A nanobody against a colicin immunity domain protein

The target was a colicin immunity domain-containing protein from Pseudomonas aeruginosa.

Target sequence, possibly one domain of the protein: MSKAMVDLAKQLVESKIGGSEFASKFFSQWRAERASGQLRGDDKNLGSCLSELFSLADSCVDGERVNQSDLTEVELRAEVKSTLARFKYI

Starting nanobody, numbered sequentially rather than by an antibody scheme: EVQLVESGGGTVQPGGSLRLSCEVSGTSVSSNAVGWDRQAPGKQRELVATIYKSGLILYADSVKGRFAISRDKDKNTVYLEMNNLKPEDTAVYYCDVEYFGGPGRRYVISWGQGTQVTVSS

Here is the predicted structure of the unmutated complex.
């Protein structure tokens, strides 16, 4: 696992990208790292952070909520900021 | 235990259509990222399509506009509608689920046994 997805999350927090762009780019990067075998690693802090970011990216919706776990862009940015701070990336 | 069973493969002519199905047990198709990979003879496994919990769908460029992924929460089933099939689509198609589980909540991919799709004249 690389810090590229953490860097994307920082861009979301800094309002450089929106929630939809964050989710699309996050999963595109995840698929690339899956294909290259980079998702392996022993960095437990990074791994736990990316696990939570995966769930948050997968909770962002455009429009009406379908699931109770769905997040608006404002809610997503707040949750991602909280997650990065807890794992000491900001 | 997560189990995935693919069906719907077969042999078709170029330009033909097939619908693949994947019955999932042990987890929900609406709570995880689910999708399809394929592996042609002598090639690396390729990501074809993924539908995420949020409803976001990503396709490989080679299938975009021809394939459509969907899911049915009630049947806990993932589908792949394949249209305008080409010889290069010939592969074993695997259903997959990506999740975080087990000790330390590690990233895991589970695959089915696969279903053969052959596109030949």
């Amino acid at each position: 696992m690389s810090k590229a997805m953490v860097d994307l999350a920082k861009q979301l927090v800094e309002s450089k990208i929106g929630g939809s762009e964050f989710a699309s780019k996050f999963f595109s990067q995840w698929r690339a790292e899956r294909a290259s075998g980079q998702l392996r690693g022993d960095d437990k802090n990074l791994g736990s952070c990316l696990s939570e970011l995966f769930s948050l990216a997968d909770s962002c919706v455009d429009g009406e909520r379908v699931n109770q776990s769905d997040l608006t862009e404002v809610e997503l940015r707040a949750e991602v900021k909280s997650t990065l701070a807890r794992f000491k990336y900001i | 235990e997560v189990q995935l069973v693919e069906s719907g493969g077969g042999t078709v002519q170029p330009g033909g259509s097939l619908r693949l199905s994947c019955e999932v047990s042990g987890t929900s198709v609406s709570s995880n990222a689910v999708g399809w990979d394929r592996q042609a003879p002598g090639k690396q496994r390729e990501l074809v399509a993924t539908i995420y919990k949020s409803g976001l769908i990503l396709y490989a460029d080679s299938v975009k506009g021809r394939f459509a992924i969907s899911r049915d929460k009630d049947k806990n089933t993932v589908y792949l509608e394949m249209n305008n099939l080409k010889p290069e689509d010939t592969a074993v198609y695997y259903c997959d689920v990506e999740y975080f589980g087990g000790p330390g909540r590690r990233y895991v991919i589970s695959w089915g046994q696969g279903t053969q799709v052959t596109v030949s004249s």

Every structure and effect described here was predicted by computation, not measured.

In round 1, the binder edit Y107→W ranked worse than the starting design, which served as the reference. The tyrosine, in CDR3, had lain against target W30 and L39. With tryptophan, the nanobody could not be placed reliably on the target. The larger ring may have fitted poorly there, although it kept the aromatic character.

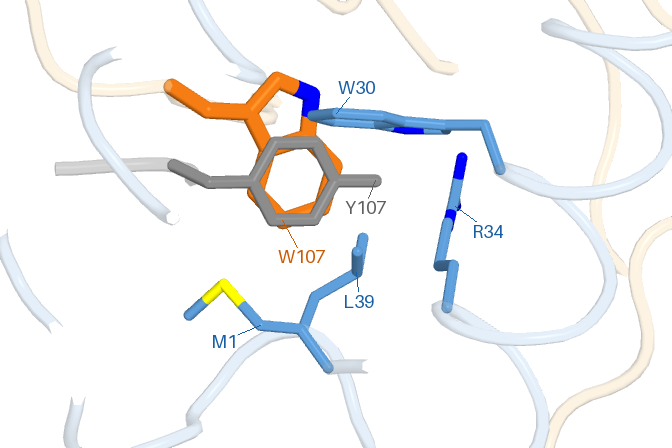
Y107→W near target W30, R34 and L39, with the old side chain in gray, the new one in orange and target residues in blue. In every panel, a dashed line is a polar contact in that particular model; the discussion ignores those that don't recur across predictions.

Round 2 combined K53→R and L58→E in CDR2, and predicted affinity was lower. Binder K53 had hydrogen-bonded to target D58 and S59, while binder L58 rested on target F27 and R31. The variant gave no dependable structure. Glutamate might have complemented the arginine, but it would also have put a charge against a phenyl ring, one possible cost.

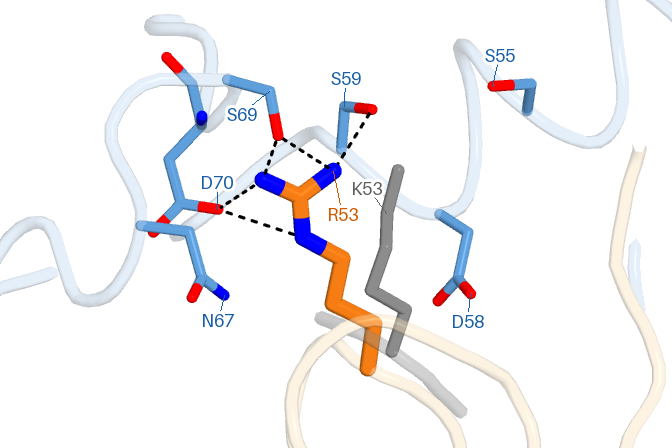
K53→R near target S55, D58, S59 and S69.

With Y52→H in CDR2 and D96→N in CDR3, the design of round 3 was predicted to bind more weakly. Y52 had packed against target F27, and D96 had formed a salt bridge with target R34. The edits made the ring smaller and more polar and removed the charge, but the new binding mode was too uncertain to show which mattered.

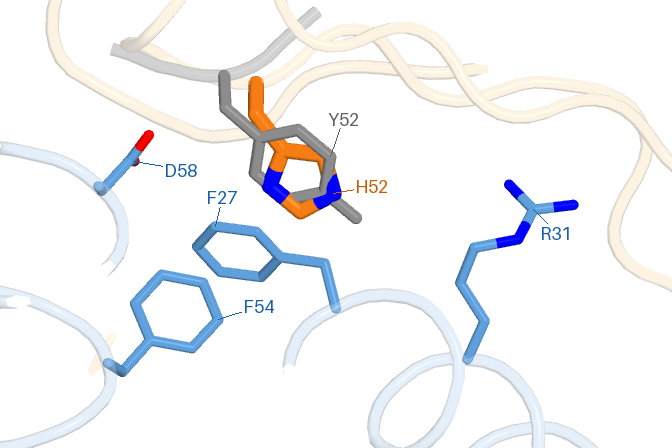
Y52→H beside target F27, R31, F54 and D58.

Round 4 paired K53→H with Y107→W and ranked far worse. Both the CDR2 contact with target D58 and S59 and the CDR3 contact with target W30 and L39 were altered, and no convincing complex emerged. Since the drop exceeded that for tryptophan alone, histidine probably added a penalty of its own.

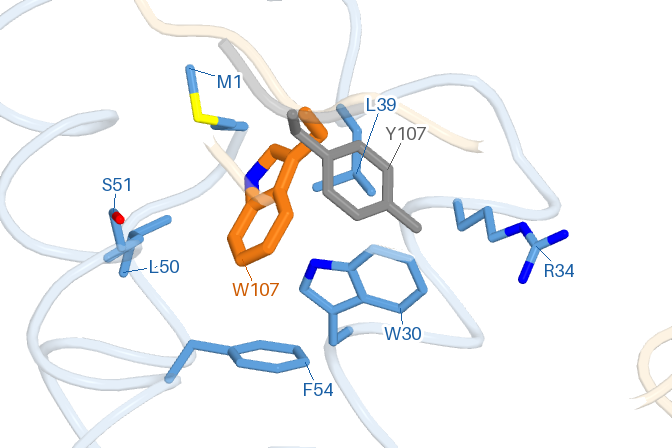
Y107→W among target W30, R34, L39 and F54.

The single CDR1 edit of round 5, A33→P, raised predicted affinity. Alanine had only grazed target F54, whereas proline packed against it. The proline ring offered more nonpolar surface to the aromatic side chain and may also have stiffened the loop. This design became the reference.

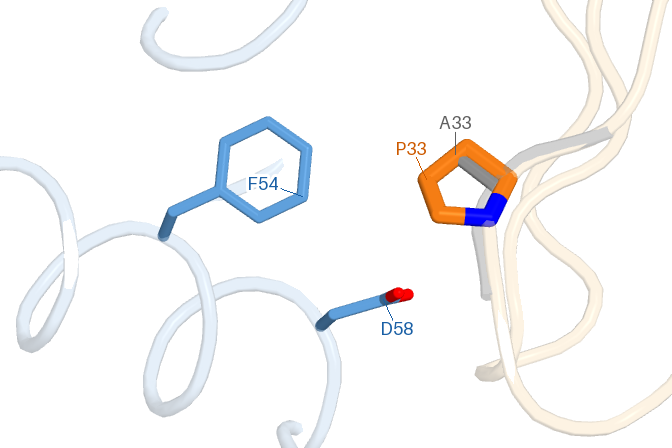
A33→P beside target F54 and D58.

Round 6 added S54→Q and L58→I in CDR2, and the result ranked worse than the new reference. Isoleucine kept leucine's contacts with target F27 and R31. Glutamine lay against target D58 and retained one hydrogen bond to it, but the bond between the two backbones was gone. The longer side chain may have hindered a close approach.

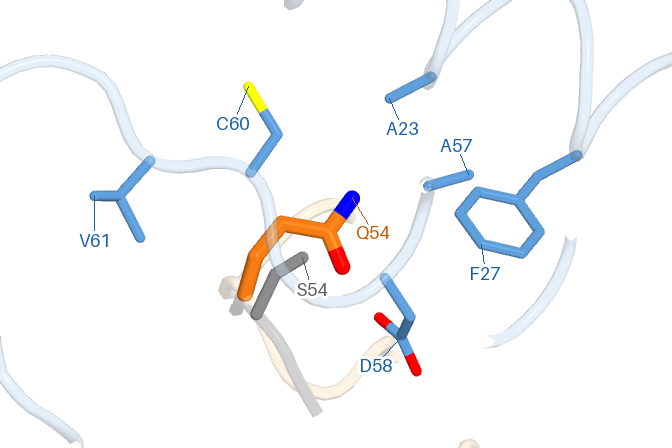
S54→Q near target A57, D58 and C60.

In round 7, S54→Q came with I109→V in CDR3, and predicted affinity fell. Valine touched target R34 as isoleucine had. Glutamine again gave up the bond between backbones at target D58, this time gaining a hydrogen bond to the backbone of target A57. That addition was apparently insufficient to offset the cost of the pair.

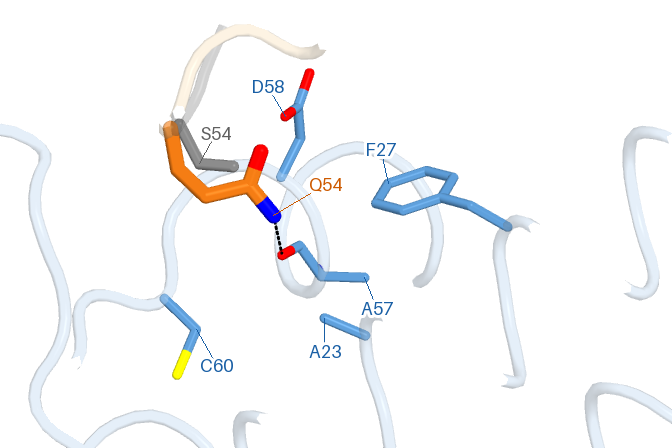
S54→Q with target F27, A57, D58 and C60.

L58→I and the CDR3 edit Y99→R, in round 8, gave a design predicted to bind far more weakly. Binder L58 had covered target F27 and R31, but Y99 had no persistent partner on the target. The variant's placement was unreliable, so contacts did not explain the loss. Tyrosine may have helped to shape its own loop.

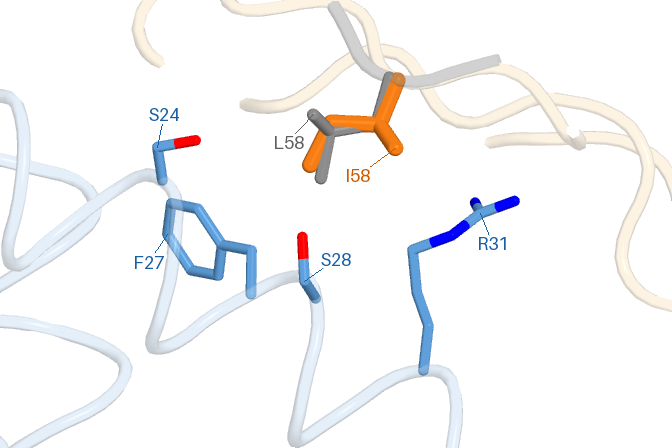
L58→I near target S24, F27, S28 and R31.

Round 9 joined L58→I to D96→V and ranked better. Isoleucine stayed on target F27 and R31. Valine surrendered the salt bridge to target R34 and scarcely reached that residue, while binder framework residue L47 gained a contact with target A35. Burying a charge costs hydration, and with binder D37 also available to pair with R34, the aspartate may have been dispensable. Neither edit was tested alone, and both were carried forward.

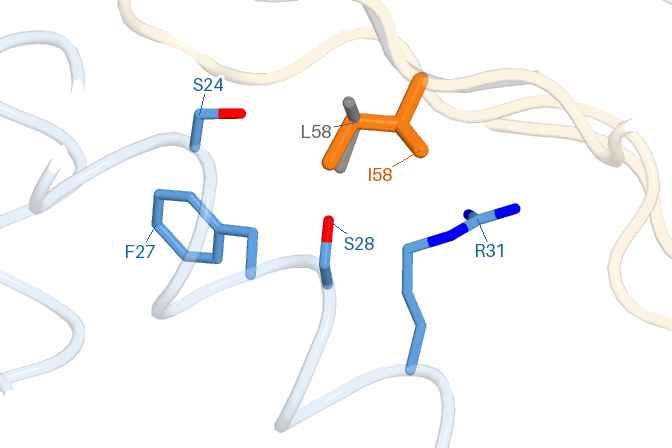
L58→I beside target F27 and R31, with S24 and S28 also drawn.

After G102→S and I109→V in CDR3, the design of round 10 was predicted to bind more tightly. Position 102 made no lasting target contact with either residue. Valine preserved the packing on target R34, which binder Y107 now touched as well. The smaller side chain may have made room, or serine may have restrained the loop. Both edits entered the reference.

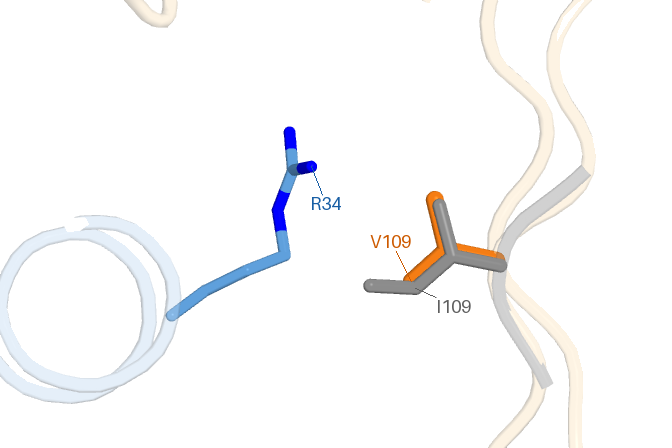
I109→V beside target R34.

Round 11 tested I58→Q alone, and predicted affinity was far lower. Glutamine still lay on target F27 and R31 and added hydrogen bonds to target S28 and the backbone of S24. Elsewhere, binder E98 gained a salt bridge to target R34, and binder K53 lost its hydrogen bond to target S69. The site seemed to prefer a nonpolar cover for F27, perhaps because the new hydrogen bonds merely replaced ones made with water.

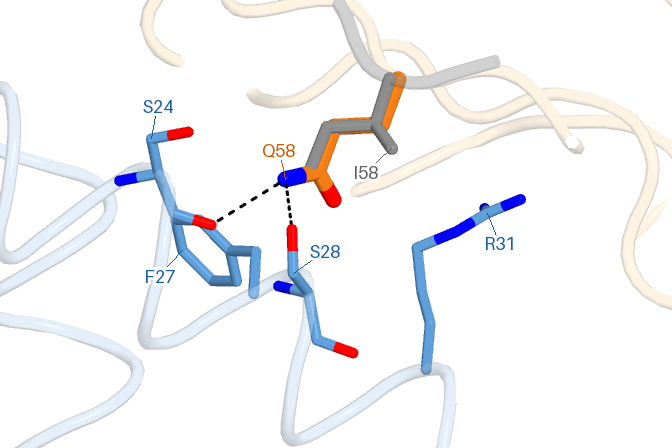
I58→Q among target S24, F27, S28 and R31.

The pairing of S54→Q with Y99→R in round 12 ranked far worse. Where serine had engaged only target D58, glutamine bonded to that residue's backbone and also touched target S59. The link from binder K53 to target S69 disappeared. Arginine, like tyrosine, found no steady partner, so any effect of it was presumably indirect.

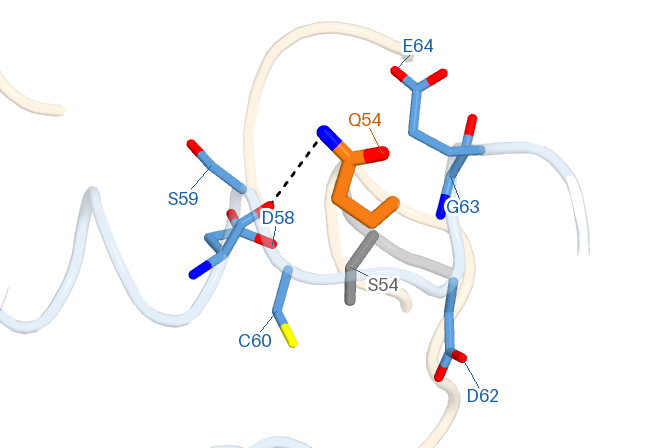
S54→Q near target D58, S59 and C60.

Round 13 introduced Y52→L and V96→E, which lowered predicted affinity. Leucine kept tyrosine's contacts with target F27 and D58, and glutamate formed salt bridges with target R31 and R34. The nanobody shifted, bringing its P33 onto target F27 and D58 and pairing its D37 with R31. Meanwhile binder L47 left target R34 and A35, and binder K53 stopped packing on D58. The added ion pairs apparently did not compensate for the altered fit.

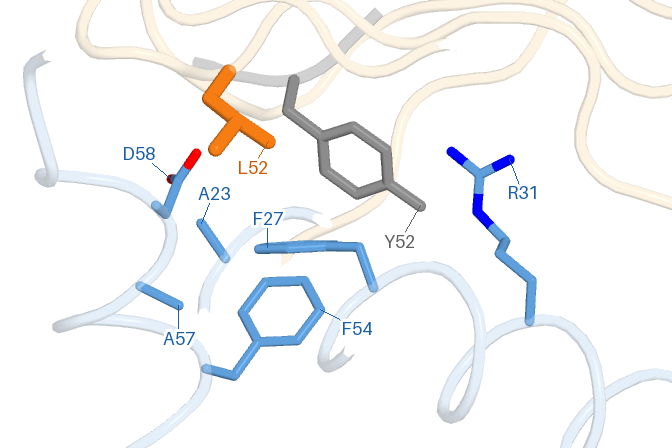
Y52→L with target F27, R31, F54 and D58.

Y52→A and V109→L followed in round 14, and binding was predicted to be far weaker. Alanine still touched target D58 but no longer reached F27, while leucine remained on target R34. The binder moved, with its D37 gaining a salt bridge to target R31, its P33 exchanging target F54 for D58, and its L47 losing R34 and A35. Removal of the aromatic ring was a plausible cause, though not an isolated one.

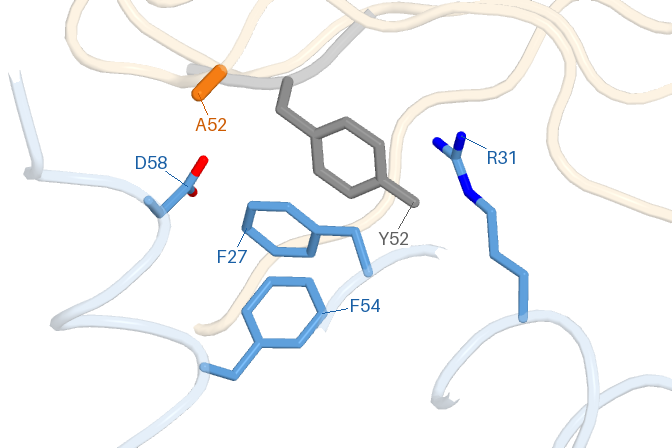
Y52→A beside target F27, R31, F54 and D58.

In round 15, G101→L in CDR3 left predicted affinity about the same. Neither residue engaged the target consistently, although binder R105 gained a contact with target S51. A hydrophobic side chain seemingly offered little without a surface to rest on, and the edit was not kept.

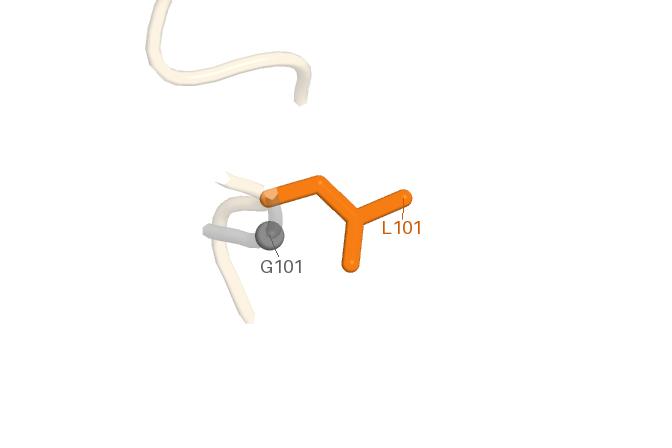
G101→L, with no target residue close enough to be drawn.

Round 16 combined K53→R with the CDR3 edit F100→H and ranked far worse. Arginine kept a backbone hydrogen bond with target D58 but traded S69 for S59 and the backbone of S55. Histidine touched target W30 and F54 without phenylalanine's contact to S51. As the binder shifted, its Y107 lost a hydrogen bond to W30, and both Y107 and V109 came away from target R34. A smaller, more polar ring may have suited this aromatic patch poorly, though arginine could also have contributed.

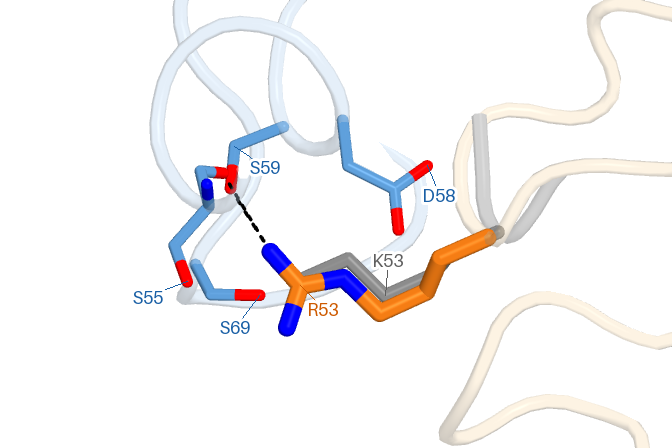
K53→R among target S55, D58, S59 and S69.

The adjacent edits Y52→W and K53→T, in round 17, made predicted affinity far lower. The original pair had spanned target F27, D58 and S69, and the variant had no trustworthy docked arrangement. Tryptophan may have been too bulky, or threonine too short to reproduce lysine's reach.

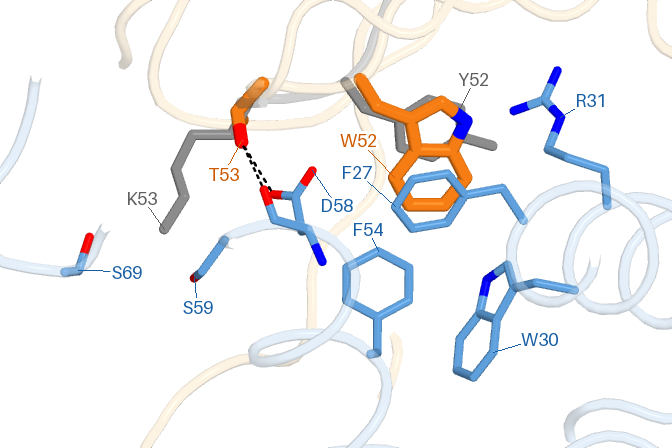
Y52→W and K53→T near target F27, D58, S59 and S69.

Round 18 brought S54→N and I58→V, and the design was predicted to bind far more weakly. Asparagine kept serine's contacts with target D58 and added hydrogen bonds to the backbone of target A57 and C60. Valine, one carbon smaller than isoleucine, held target R31 but lost F27. That missing nonpolar contact may have outweighed the new bonds, although the two edits were not separated.

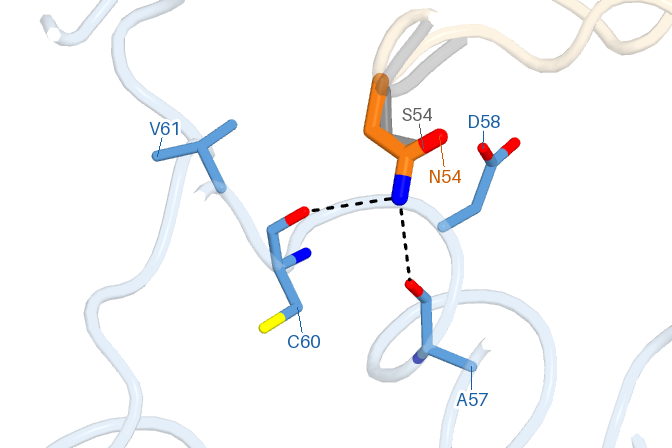
S54→N beside target A57, D58, C60 and V61.

The best design was the reference established in round 10. It carried A33→P, L58→I, D96→V, G102→S and I109→V, ranked far better than the start, and had a confidently predicted interface.

Final sequence: EVQLVESGGGTVQPGGSLRLSCEVSGTSVSSNPVGWDRQAPGKQRELVATIYKSGLIIYADSVKGRFAISRDKDKNTVYLEMNNLKPEDTAVYYCVVEYFGSPGRRYVVSWGQGTQVTVSS

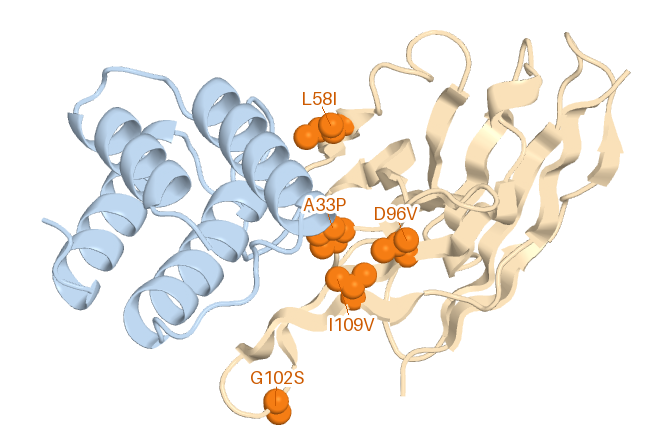
The whole final complex, with the target in pale blue, the binder in pale orange and the side chains that differ from the start as orange spheres.

The predictions favored closely sized nonpolar and aromatic side chains over the target's aromatic residues. Binder Y52, L56 and I58 covered target F27, binder P33 and F100 met target F54, and binder F100 and Y107 lay on target W30. Of the retained edits, only proline at 33 was shown to help by itself. Around this core, binder K53 and the small S54 held target D58. The target's R31 and R34 took a hydrogen bond from binder T50 and a salt bridge from binder D37, respectively, along with packing from binder L47, I58, Y107 and V109. No acid was needed at binder position 96.

The predictions most clearly disfavored tryptophan at binder position 107 and glutamine at 58. On the less direct evidence of paired edits, they also argued against shortening position 58 or replacing binder Y52, K53, S54, Y99 or F100. Extra hydrogen bonds and salt bridges repeatedly accompanied lower predicted affinity, so the predictions favored preserving the nonpolar fit over adding polar contacts.